The target is a bacterial phosphoesterase.

Target sequence: MRIGVMSDTHGGLESWVEIINGVFFDVDLILHAGDIFYHGIRNPQPEGYDTLNLALSINNLKKPLVICKGNCDSEVDQVGVDIPIQSPYALCHFNGLNILLHHGHLLSDEEAVRLALHWNYGISISGHTHIAQLEQKENIVFLNPGSHSLPKGDGIPTVAIIETKGGKAMIDIIDYQQAKSLNHLVME

Starting binder sequence: MYTQEEIDRLAREVVEAAERYIRTGKGLDEALEKYRRQREAAREDGERLPIPRAFQASRLAIKAALKR

Every structure and every effect on binding described here is a computational prediction, not a measurement.

## Mutant 1: L66Q

Binder L66, in helix 3, rests against target E14 and V17. What does L66Q do to the starting design, our first parent?

Prediction: It greatly weakens binding. No reliable bound arrangement emerges, perhaps because a polar amide is a poor partner for the nonpolar V17.

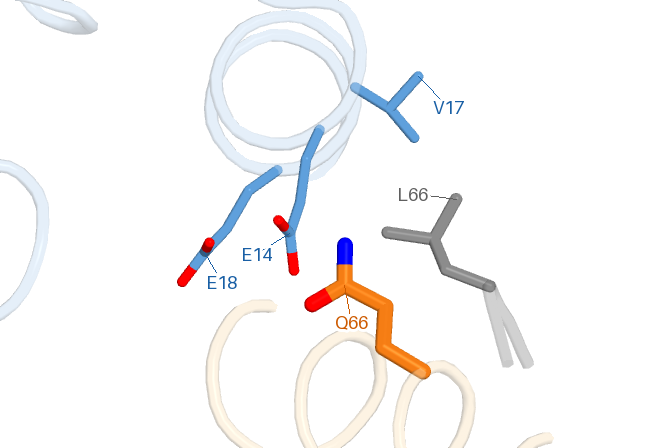
L66Q beside target E14, V17 and E18, with the old side chain gray, the new one orange and target residues blue. These views use one predicted model apiece and draw its polar contacts as dashes; the text counts only contacts that most of the models share.

## Mutant 2: L32F

Binder L32, in helix 2, makes no lasting contact with the target. How does the larger, aromatic replacement L32F fare?

Prediction: The mutant binds far worse. Its placement on the target is uncertain, so contacts offer no explanation.

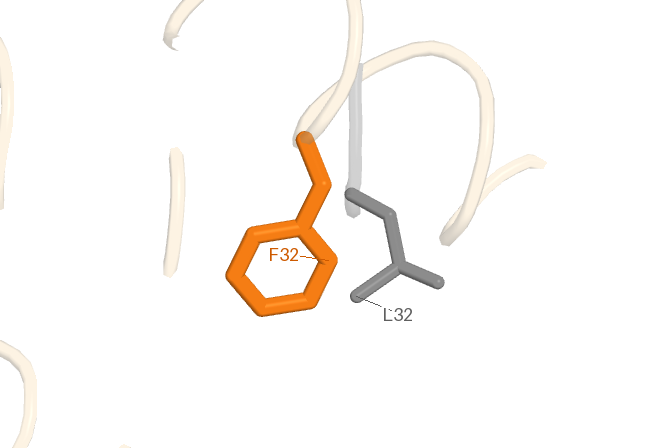
L32F overlaid on the parent's pose, with no target residue near enough to draw.

## Mutant 3: L32F, L49F, S58Y

Binder loop residue L49 lies against target I174 and S181, while L32 and S58 (helix 3) have no steady partners. What happens with L32F, L49F and S58Y together?

Prediction: Binding improves greatly, and this mutant becomes the parent. F32 meets target F25, F49 extends its packing to target D172, and Y58 hydrogen-bonds to the backbone of target N21. Binder R48 and K63 gain salt bridges to target E163 and E18, respectively, though R48 also nears the positive target R2. Broader packing may help, but no single replacement can take the credit, and L32F alone was unfavorable.

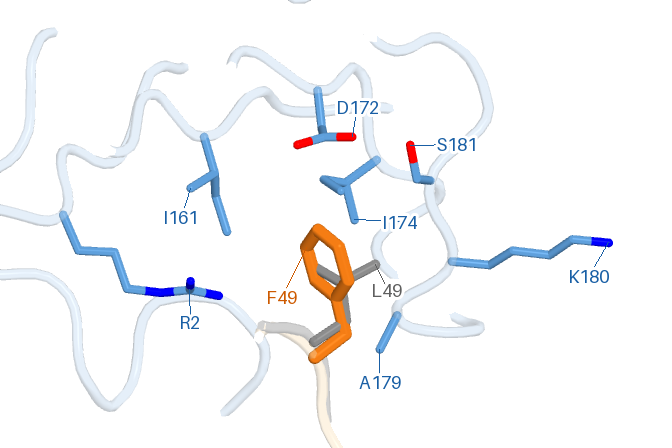
L49F with target R2, D172, I174 and S181 among its neighbors.

## Mutant 4: R39V, P50Q, Q56L

Binder R39 (helix 2) forms a salt bridge with target D26 near target R2. Binder P50 (loop) touches target A179, and Q56 (helix 3) hydrogen-bonds to the backbone of target Q177. What follows from combining R39V, P50Q and Q56L?

Prediction: The combination impairs binding. V39 packs against target F25 and D26, Q50 hydrogen-bonds to the backbone of target G22, and L56 only grazes target Q177 and Q178. Binder R43 also loses its packing and backbone hydrogen bond with D26. The lost polar contacts may outweigh the gains, but the replacements cannot be judged separately.

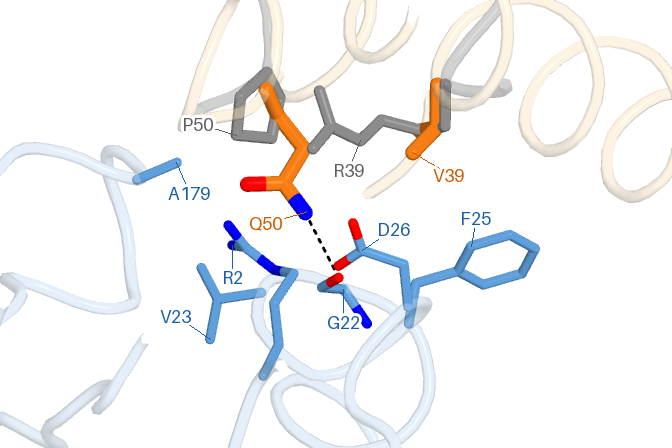
R39V and P50Q near target G22, F25, D26 and A179.

## Mutant 5: R39F

Binder R39 pairs with target D26 but sits near the like charge of target R2. How does the uncharged replacement R39F compare?

Prediction: Binding is much weaker, with no dependable pose. Both mutants lacking R39 lose ground, suggesting that its salt bridge is worth the nearby repulsion.

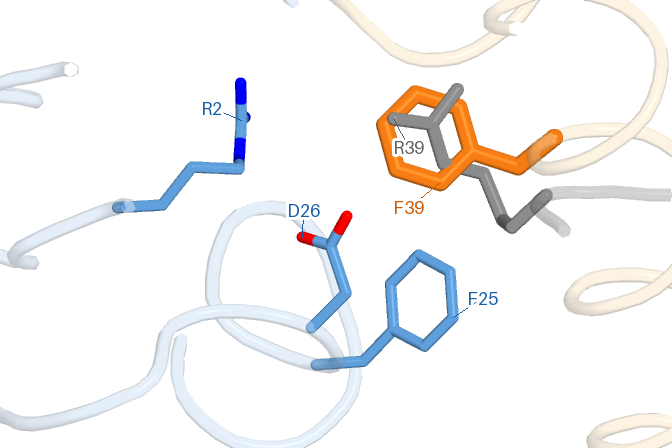
R39F near target R2, F25 and D26.

## Mutant 6: F32S

The parent's F32 leans on target F25. What is the effect of the small, polar replacement F32S?

Prediction: It severely impairs binding, and the model cannot settle on a complex. Packing against F25 probably matters in this parent, even though phenylalanine did not help the starting design on its own.

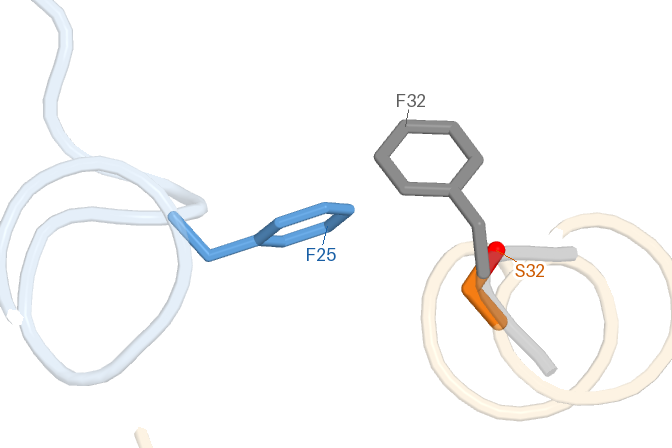
F32S overlaid on the parent's pose, beside target F25.

## Mutant 7: F55G

Binder F55, in helix 3, covers target G22, V23, Q178 and A179. What happens when F55G removes the side chain?

Prediction: This mutant binds worse. G55 just brushes A179. Binder Y35 picks up contacts with target G22, but binder R43 loses its salt bridge to target D26. The ring likely fills a space that glycine leaves empty, and glycine may also loosen the helix.

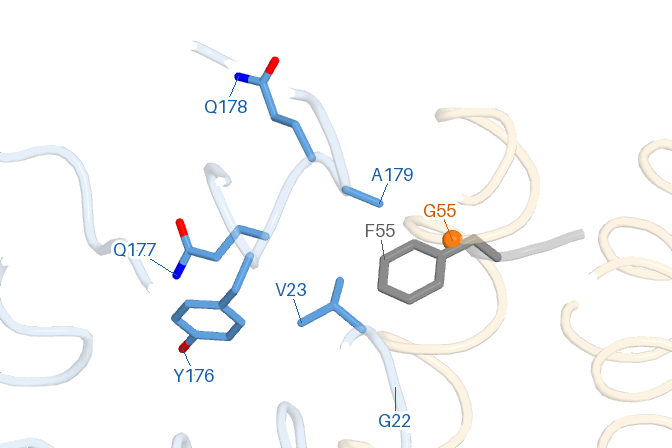
F55G with target G22, V23, Q178 and A179 among the residues shown.

## Mutant 8: R48Y

Binder loop residue R48 forms salt bridges with target E163 and D172 and lies against target M170. Its backbone hydrogen-bonds to target R2, whose positive charge is close by. How does R48Y fare?

Prediction: Binding weakens sharply, and no trustworthy pose is found. Tyrosine cannot supply the positive charge that this acidic patch seems to favor.

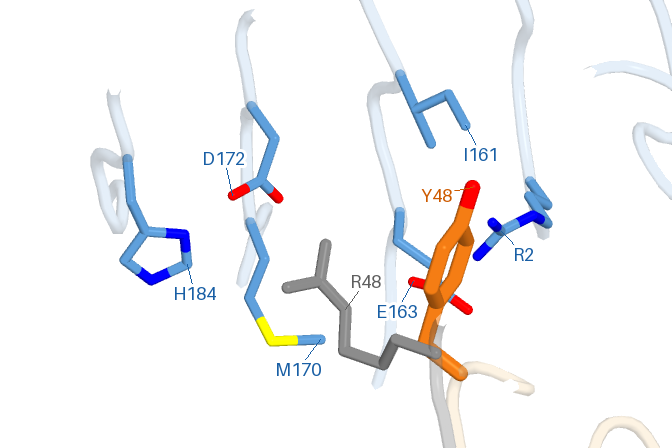
R48Y overlaid on the parent's pose, near target R2, E163, M170 and D172.

## Mutant 9: F49S

The parent's F49 lies across target D172, I174 and S181, all in strands. What does F49S do?

Prediction: The mutant binds much worse. S49 makes only glancing contact with target A179, and neighboring binder R48 loses its hydrogen bond to target R2 and its packing on target M170. A bulky side chain probably both covers I174 and holds the loop in place.

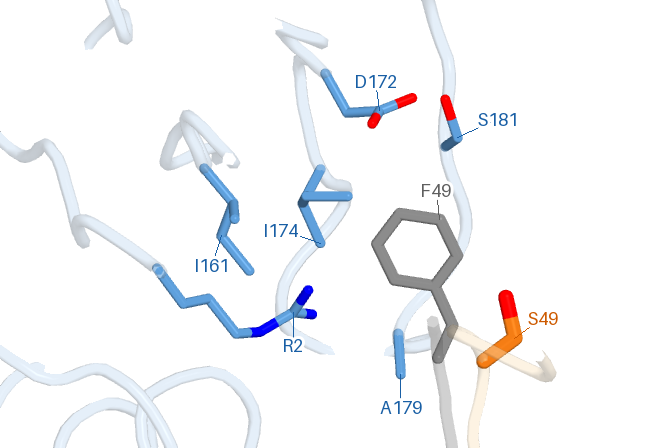
F49S near target D172, I174, A179 and S181.

## Mutant 10: Y35L, P50I, Y58S

Binder Y35 (helix 2) touches target F25, P50 touches target A179, and Y58 hydrogen-bonds to the backbone of target N21. What comes of Y35L, P50I and Y58S together?

Prediction: They greatly impair binding, leaving the pose unresolved. Losing aromatic packing or the proline's rigidity could be responsible, but no replacement is isolated.

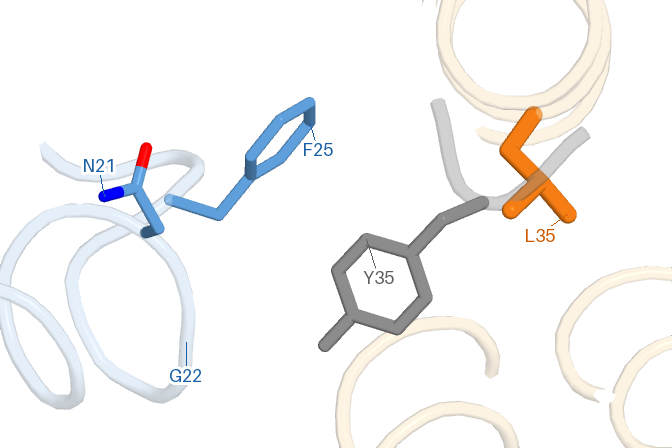
Y35L overlaid on the parent's pose, near target N21, G22 and F25.

## Mutant 11: Q38Y

Binder Q38, in helix 2, has no regular partner on the target. Does Q38Y make a difference?

Prediction: It strengthens binding, and the mutant becomes the parent. Y38 has no steady target contact either. Elsewhere, binder R43 gains packing against target R2, while binder F49 loses touch with target S181. These shifts do not clearly explain the gain, which may arise within the binder.

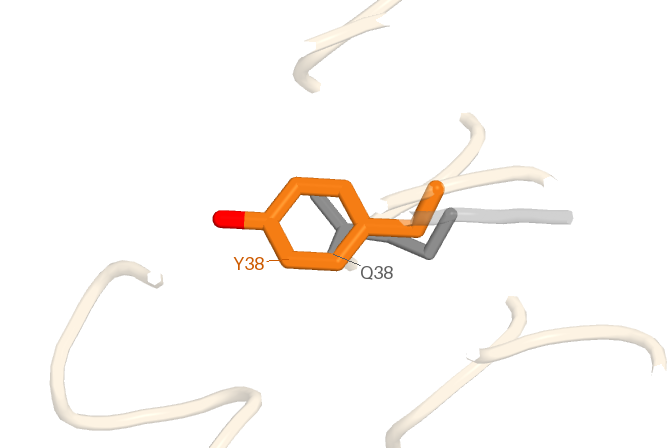
Q38Y, with no target residue near enough to draw.

## Mutant 12: F49Y

Binder F49 now rests on target D172 and I174. What does the added hydroxyl of F49Y change?

Prediction: Binding stays about the same, so the parent keeps F49. Y49 preserves the packing and adds a hydrogen bond to D172. The ring appears to be what counts, and the new bond may merely replace bonds to water.

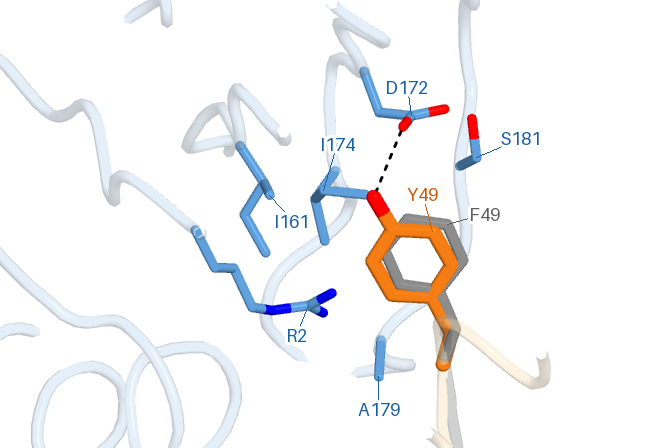
F49Y with target D172 and I174 among its neighbors.

## Mutant 13: D45N

Binder D45, in helix 2, does not consistently touch the target. What happens when D45N removes its charge?

Prediction: Binding is essentially unchanged, and the parent is retained. N45 also lacks a steady partner, although binder R48 adds packing against target E163. The charge at position 45 seems to matter little.

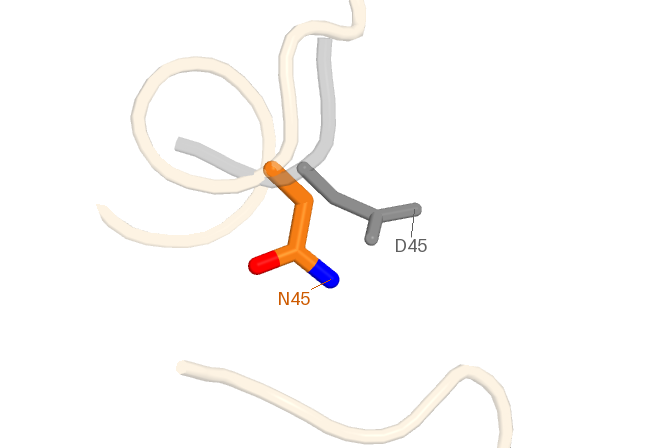
D45N, with no target residue within drawing range.

## Mutant 14: F55P

In this parent, F55 contacts target G22, V23, Q177, Q178 and A179. How does F55P compare?

Prediction: It weakens binding drastically, with no convincing complex. Like glycine, proline gives up the aromatic surface, and it may also distort helix 3.

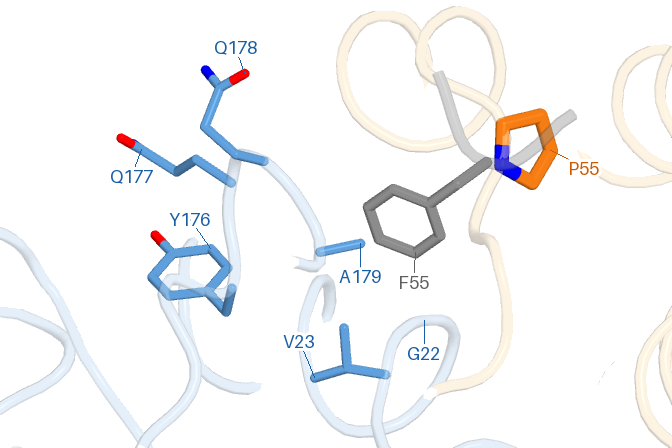
F55P near target G22, V23 and Q177 to A179.

## Mutant 15: Y58L

Binder Y58 lies against target N21 and hydrogen-bonds to its backbone. What is the effect of Y58L?

Prediction: The mutant binds better and becomes the parent. L58 scarcely reaches N21, so the hydrogen bond is evidently dispensable, while binder F32 registers renewed packing against target F25. Leucine may suit the helix or leave F32 more room, though the contacts do not settle this.

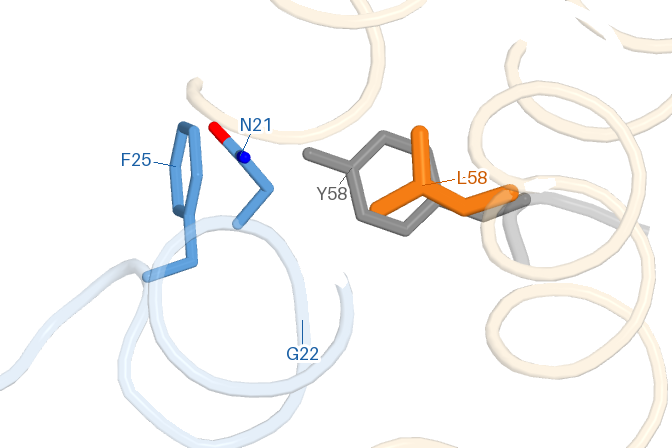
Y58L near target N21, G22 and F25.

## What this target wants

The best design is mutant 15, which carries L32F, Q38Y, L49F and S58L relative to the start. It is predicted to bind far better than the starting design, with a confidently modelled interface.

Final binder sequence: MYTQEEIDRLAREVVEAAERYIRTGKGLDEAFEKYRRYREAAREDGERFPIPRAFQALRLAIKAALKR

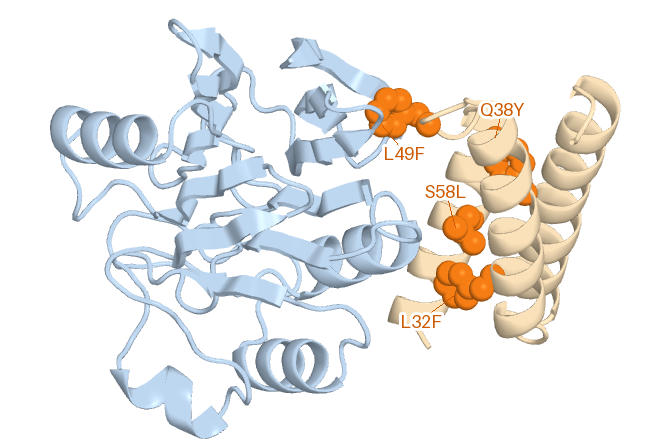
The final complex, with the target pale blue, the binder pale orange and side chains that differ from the start as orange spheres.

The predictions favor aromatic rings at binder position 49 (phenylalanine or tyrosine, over target D172 and I174) and position 55 (phenylalanine, over target G22, V23, Q178 and A179). Binder F32 joins Y35 and R36 around target F25, but is favored only in the company of other replacements. Leucine at 66 suits target V17.

They also favor keeping arginine at binder position 39, facing target D26, and at 48, facing target E163 and D172, despite the nearby target R2. Binder R43 and R59 add salt bridges but were never replaced. Tyrosine at 38 and leucine at 58 are preferred, although they make little or no contact with the target.

The replacements to avoid, by these predictions, are serine at 32 or 49, glycine or proline at 55, glutamine at 66, and aromatics in place of R39 or R48. An extra hydrogen bond is not in itself a reason to expect stronger binding.